# Nanobody substitutions against a DUF968 protein

The target was a DUF968 domain-containing protein from Rhizobiaceae, and the sequence used may be one domain of it. Its binding site was largely helical, with a nonpolar patch bordered by charged and polar side chains.

Target sequence: MAYRIANSVRPDPTPKRKPTKSKDYLAFVHELPCCVSGRYGVEAAHLSCAAPRYGHYGRGKGSKVSDRWVLPLHPDEHRRQHGMSEERFWRAARINPHVLALTIHGLWSDMGEDAAPFATAIINQTLADAGALRSRDEV

Starting nanobody (VHH): EVQLVESGGGLVQPGRSLTLSCAASGFTVSTAYMGWYRQAPGKQRELVAAIYRKHTMYADSVKGRFTISRDNAKNSIYLQMNSLRPEDTALYYCAAKLSHDGWDYWGQGTQVTVSS

This is the structural model for those sequences.
């Protein structure tokens, strides 16, 4: 896989940056295919597990996870994720969810809504690397 | 009818450069998501570089060495490949996606072989 978060996109949050418009980003994520199955019609699934090396410090008391920490999941996959630990779900999918979430958010931060075909291409490459890519429409 | 015709491949020594070209017909490259993919024997096809409107994206393995560009007047895209390495050896494909959920179109590919 050729994608590297540290080389392509600065991690958020930067304390002095203008706040991102999370509603616009979530709308963008809803237009992407499911990162586990490739199906369209997704929900924005928040990542709750902390990964401090990527800048995700988890949920503190009374805190909410930033909307930058979402991935597109079809409702079927999102329901399945809720039926098991978040760590086990993503390990079984063979996906580093924090790296993927930062990559997609970075593209959106750079390109706005023009990021959609680029983010789709990254998701499709991730599916192919995990052995989950479907036939002709998945390349 | 959509057609993508790649050219510019060949046999080159490590460290040299090549420019790949992709001439498109049946659609306008300026409004399309266009990309270069490559496939080495026994490996799956991988994205190398992509261009859409004013934006570009590169695989980490080629960043800083390869440059994608577009010439709207010639309805073509290019891949400038510098500092070529043996691991860049592959069949290189031009690809286009004309809608968010539309069909992908591929050329026949042009072979790049980097060898001493």
């Amino acid at each position: 896989m050729a994608y590297r978060i540290a080389n392509s996109v600065r991690p958020d949050p930067t304390p002095k940056r203008k706040p991102t418009k999370s509603k616009d980003y979530l709308a963008f994520v809803h237009e992407l295919p499911c990162c586990v199955s490739g199906r369209y019609g997704v929900e924005a699934a928040h990542l709750s597990c902390a990964a401090p090396r990527y800048g995700h410090y988890g949920r503190g008391k009374g805190s909410k996870v930033s909307d930058r920490w979402v991935l597109p999941l079809h409702p079927d996959e999102h329901r399945r994720q809720h039926g098991m630990s978040e760590e086990r779900f993503w390990r079984a999918a063979r996906i580093n969810p924090h790296v993927l979430a930062l990559t997609i958010h970075g593209l959106w931060s750079d390109m706005g809504e023009d990021a959609a075909p680029f983010a789709t291409a990254i998701i499709n490459q991730t599916l192919a690397d995990a052995g989950a890519l479907r036939s002709r429409d998945e390349v | 009818e959509v057609q993508l015709v790649e050219s510019g491949g060949g046999l080159v020594q490590p460290g040299r450069s090549l420019t790949l070209s992709c001439a498109a017909s049946g659609f306008t490259v300026s409004t399309a998501y266009m990309g270069w993919y490559r496939q080495a024997p026994g490996k799956q096809r991988e994205l190398v570089a992509a261009i859409y409107r004013k934006h570009t994206m590169y695989a980490d393995s080629v960043k800083g060495r390869f440059t994608i560009s577009r010439d709207n007047a010639k309805n073509s895209i290019y891949l400038q490949m510098n500092s070529l390495r043996p691991e860049d050896t592959a069949l290189y494909y031009c690809a286009a996606k004309l809608s968010h959920d539309g069909w992908d179109y591929w050329g026949q590919g042009t072979q790049v072989t980097v060898s001493s």

Residues are numbered sequentially along each chain, without an antibody scheme. In the starting model, binder residues Y33, A50, Y52, H55 and M57 gathered around target F118, while binder R53 formed a salt bridge with target D114. Binder L47 made a backbone hydrogen bond to target Q125, and binder Q44 and W103 rested against target A128 and R136, respectively.

All structures and effects on binding described here came from computation rather than experiment. Each step made one substitution in the parent sequence, meaning the best nanobody up to that point.

## The CDR3 and CDR2 loops

Step 1 made D101T in CDR3, where the aspartate had no consistent contact with the target. The variant ranked far lower than the parent sequence and could not be placed on the target with confidence. The contacts did not explain this, although the aspartate may have helped shape the loop.

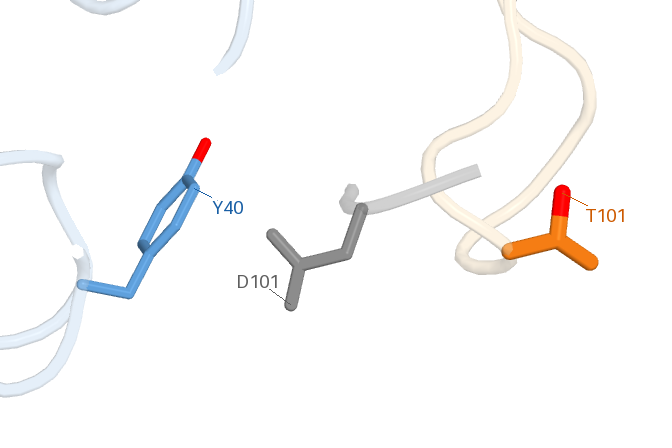
D101T overlaid on the parent pose, with the old side chain in gray, the new one in orange and target Y40 in blue. Dashes in these pictures mark polar contacts in a single prediction; some don't hold up in repeat predictions, and the text doesn't count them.

In step 2, Y52R replaced a CDR2 tyrosine that lay against target D114, P117 and F118. Predicted affinity was lower. The arginine formed a salt bridge with D114 and still touched F118, but it lost P117, and in the shifted pose binder Q44 left target A128. The added charge pair apparently did not make up for the packing of the ring.

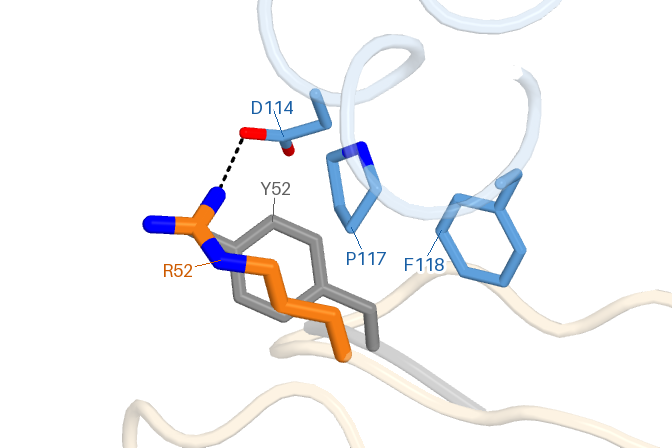
Y52R beside target D114, P117 and F118.

Step 3 tested H100Y at a CDR3 histidine that only grazed target E31 and A116. It scored far below the parent sequence, and no reliable complex emerged. A larger, neutral ring may have been hard to fit beside the glutamate.

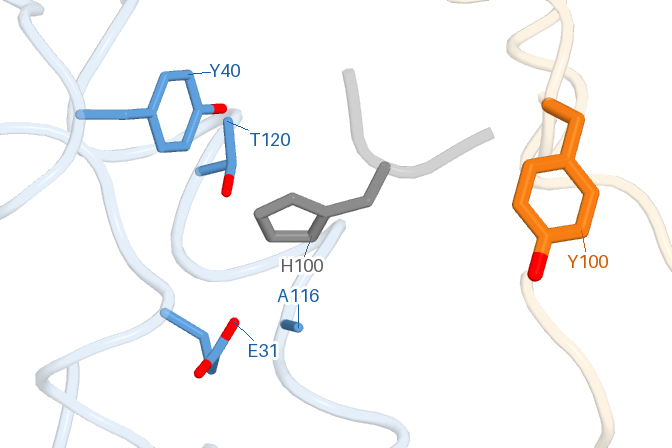
H100Y overlaid on the parent pose, with target E31, Y40, A116 and T120.

The substitution in step 4 was H55Y. This CDR2 histidine contacted target M111, D114 and F118 and was hydrogen-bonded to D114. Predicted affinity was much lower, with no dependable placement of the binder. Tyrosine was probably too long for the space and unable to reproduce the geometry of the hydrogen bond.

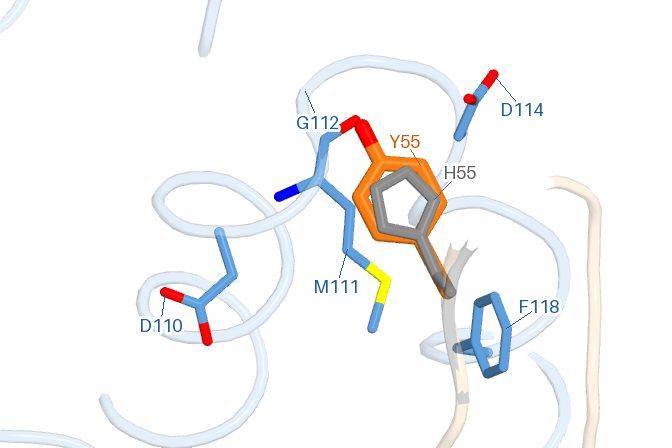
H55Y overlaid on the parent pose, near target D110, M111, D114 and F118.

Step 5 made H100R, again replacing the histidine that brushed target E31 and A116. This variant ranked higher and became the parent sequence. The arginine formed a salt bridge with E31 and lay against target Y40. As the pose adjusted, binder W106 met target R136 and binder Q44 lost target A128. The gain likely came from a long, positive side chain pairing with a carboxylate that histidine had hardly engaged.

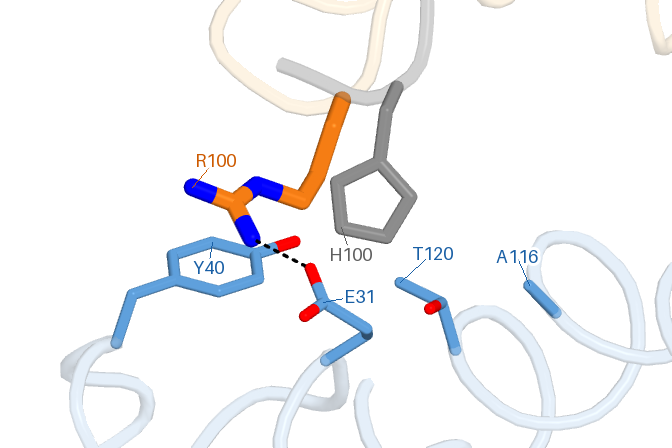
H100R with target E31, Y40, A116 and T120.

## Aromatic positions and the contact with target E31

Step 6 introduced Y52W into the parent sequence, which now carried R100. The tyrosine had covered parts of target D114, P117 and F118. The variant scored far below its parent. Tryptophan touched the same residues, but the binder moved, losing both a backbone hydrogen bond from its R45 to target Q125 and the contact of its W106 with target R136. The bulkier ring seems to have been accommodated at the expense of other parts of the interface.

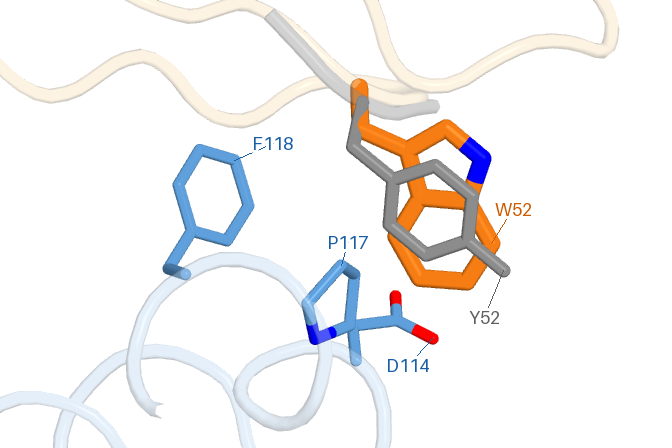
Y52W against target D114, P117 and F118.

In step 7, W103D replaced a CDR3 tryptophan that had touched target R136 in the starting model but had no stable target contact in the current parent. Predicted affinity fell sharply, and the binding pose became uncertain. No lost contact accounted for this. The tryptophan may have supported the loop through packing that a small, charged aspartate could not supply.

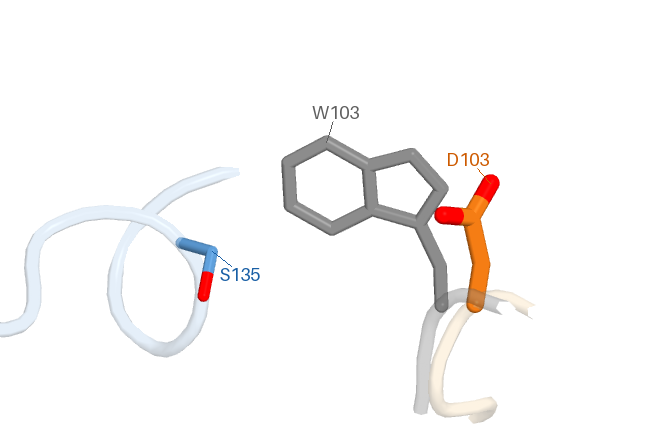
W103D overlaid on the parent pose, near target S135.

Step 8, R100N, exchanged the arginine that paired with target E31 and leaned on target Y40. The result ranked far lower. Asparagine found no lasting partner on the target, and the backbone hydrogen bond between binder R45 and target Q125 also disappeared. A short, neutral amide presumably lacked both the reach and the charge to hold E31.

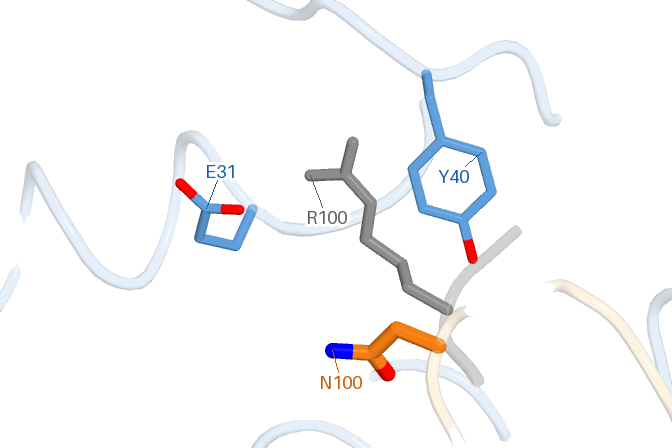
R100N with target E31 and Y40.

Step 9 made Y58I at a CDR2 tyrosine in only glancing contact with target Y3. It scored below the parent sequence. Isoleucine made no persistent contact, and a change of pose separated binder W106 from target R136. So faint an original contact explained little, and the β-branched side chain may instead have disturbed local packing in the nanobody.

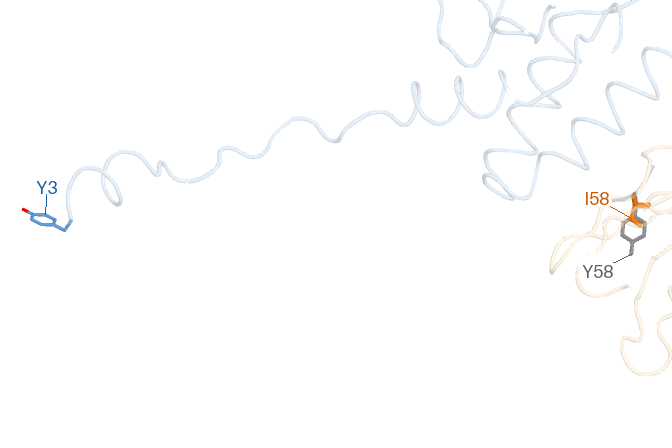
Y58I near target Y3.

## The patch around target F118 and its polar edges

Step 10 placed Y33M in CDR1, where the tyrosine sat against target P117, F118 and A121. Predicted affinity was about the same, and the substitution was not carried forward. Methionine kept P117 and F118 but lost A121. In the altered pose, binder Q44 hydrogen-bonded to the backbone of target A128 and binder K97 touched P117, which may have offset the loss of the ring.

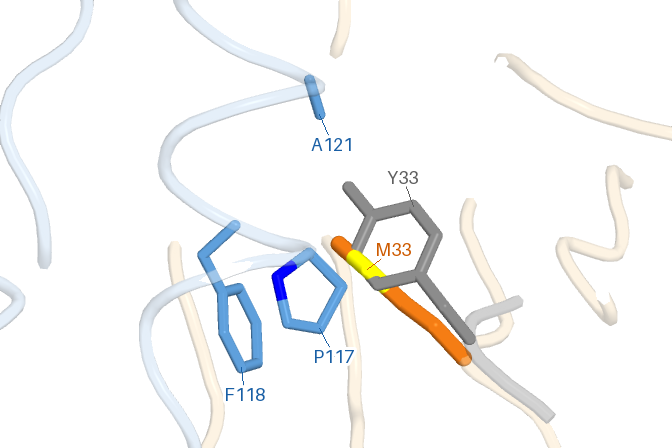
Y33M beside target P117, F118 and A121.

In step 11, H55S replaced the histidine that lay among target M111, D114 and F118 and hydrogen-bonded to the aspartate. The variant ranked lower. Serine still touched M111 and F118 but no longer engaged D114. The binder also shifted, losing its R45 hydrogen bond to target Q125 and its W106 contact with target R136. Serine was probably too small to keep this part of CDR2 seated as before.

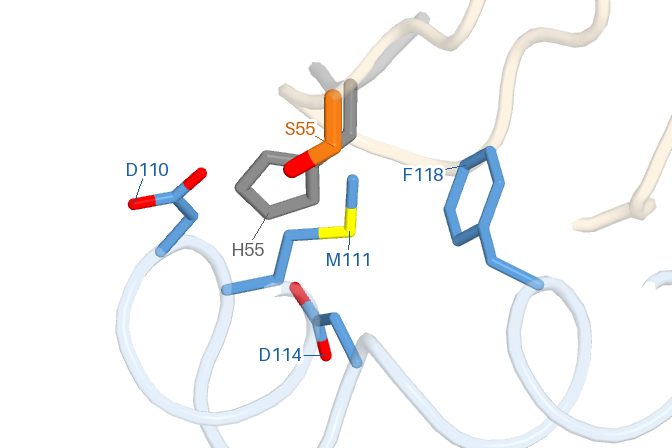
H55S among target D110, M111, D114 and F118.

Step 12 tested R100M at the arginine that formed a salt bridge with target E31 and contacted target Y40. Predicted affinity was far lower, and modelling did not settle on a trustworthy pose. Methionine is long and flexible but uncharged, which suggested that length alone was not enough at this position.

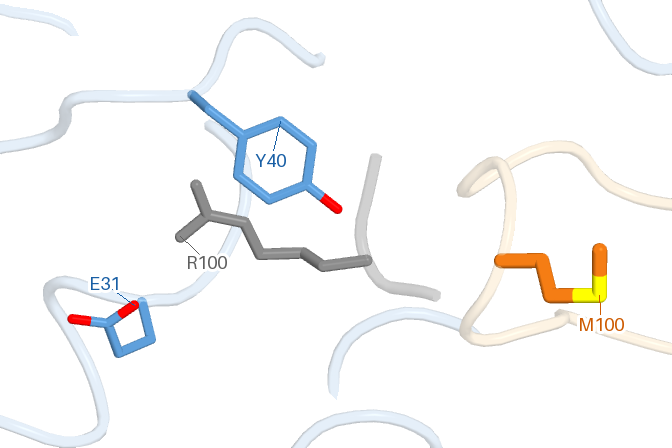
R100M overlaid on the parent pose, with target E31 and Y40.

Step 13 made M57V in CDR2, where the methionine nestled among target Y3, L107, F118 and I122. This variant scored far below the parent sequence and had no convincing position on the target. Valine is also hydrophobic, but being short and branched next to the backbone, it probably could not extend into this nonpolar cluster.

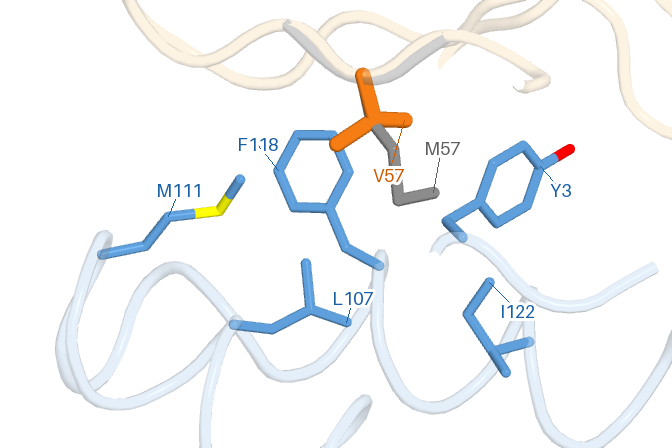
M57V overlaid on the parent pose, with target Y3, L107, M111, F118 and I122.

In step 14, Y33F removed the hydroxyl from the CDR1 ring that contacted target P117, F118 and A121. Predicted affinity was higher, and this variant, carrying both F33 and R100, became the parent sequence. Phenylalanine kept the same partners in a shifted pose, so no new contact explained the gain. A plausible reason is that the nonpolar surface suited a plain ring better than one with a hydroxyl, which is costly to shield from water.

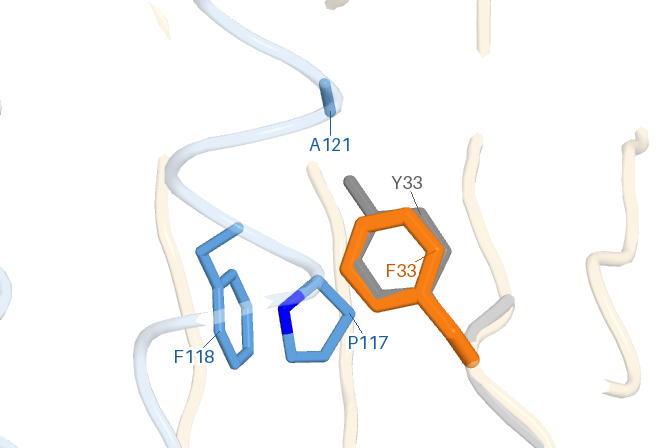
Y33F with target P117, F118 and A121, the earlier binder overlaid on the new pose.

Step 15 applied A50V to this new parent, enlarging a CDR2 alanine that touched target F118. It ranked lower. Valine also touched F118, but the pose moved and brought binder Y58 against target A6. The extra methyl groups may have crowded the center of the interface, at a cost that the new peripheral contact did not repay.

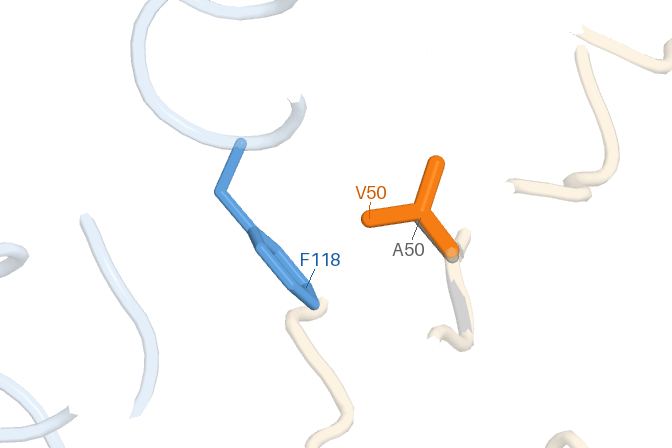
A50V beside target F118, the earlier binder overlaid on the new pose.

Step 16 was H55N, at the histidine that contacted target M111 and F118 and both touched and hydrogen-bonded to target D114. The variant scored about level with the parent sequence, which was retained. In a shifted pose, asparagine kept M111 and F118 and gave up D114. The hydrogen bond therefore appeared dispensable. Taken with the tyrosine and serine variants, this pointed to intermediate size as the more important property.

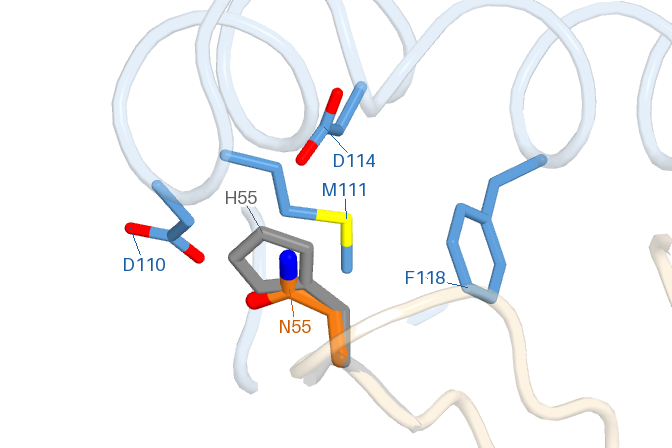
H55N with target D110, M111, D114 and F118, the earlier binder overlaid on the new pose.

Step 17 made R100K at the arginine that paired with target E31 and rested on target Y40. Predicted affinity was essentially unchanged, and arginine stayed in the parent sequence. Lysine lay against E31 and preserved the salt bridge, though it did not contact Y40. A positive charge within reach of the glutamate thus seemed to matter more than contact with the tyrosine.

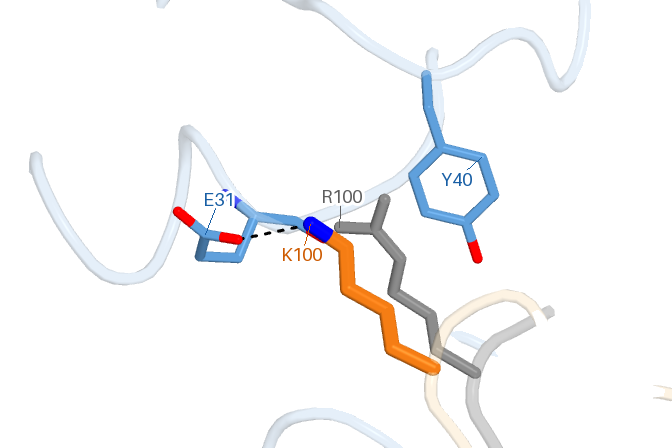
R100K with target E31 and Y40.

## The interface as a whole

The best design overall was the variant from step 14, which carried Y33F and H100R. It ranked far higher than the starting nanobody, and its interface was predicted with moderate confidence.

Final sequence: EVQLVESGGGLVQPGRSLTLSCAASGFTVSTAFMGWYRQAPGKQRELVAAIYRKHTMYADSVKGRFTISRDNAKNSIYLQMNSLRPEDTALYYCAAKLSRDGWDYWGQGTQVTVSS

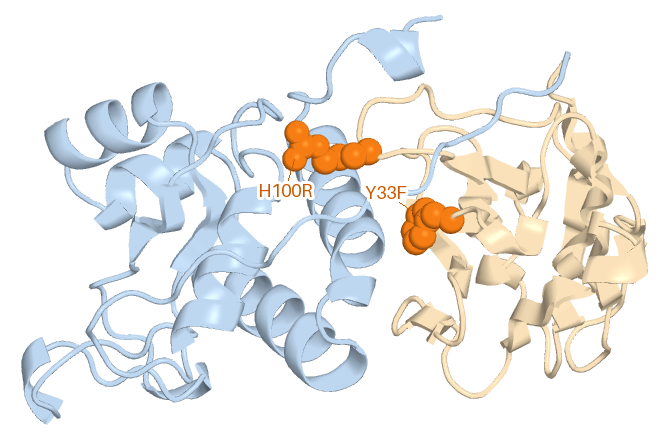
The final complex, with the target in pale blue, the binder in pale orange and the side chains changed by Y33F and H100R as orange spheres.

The predictions favored a binder that fitted closely around target F118. At binder position 33, phenylalanine suited the surface of target P117, F118 and A121 better than tyrosine, while methionine only matched tyrosine. The preferred CDR2 had a small alanine at 50, a tyrosine at 52 and a long, flexible methionine at 57 reaching target L107 and I122. Position 55 did best with a medium-sized polar side chain, either histidine or asparagine.

Around this core, the models favored positive charges facing the target's acidic residues. Binder position 100 called for arginine or lysine to pair with target E31. The salt bridge from binder R53 to target D114 and the backbone hydrogen bonds from binder R45 and L47 to target Q125 were also part of the final interface, although no substitution tested them directly.

The predictions argued against added bulk at binder positions 50, 52 and 55, arginine at 52, serine at 55, valine at 57 and neutral side chains at 100. They also favored keeping binder Y58, D101 and W103. Each had little or no direct contact when it was changed, yet the one replacement tried at each lowered predicted affinity, so sparse contact was a poor guide to which residues could be spared.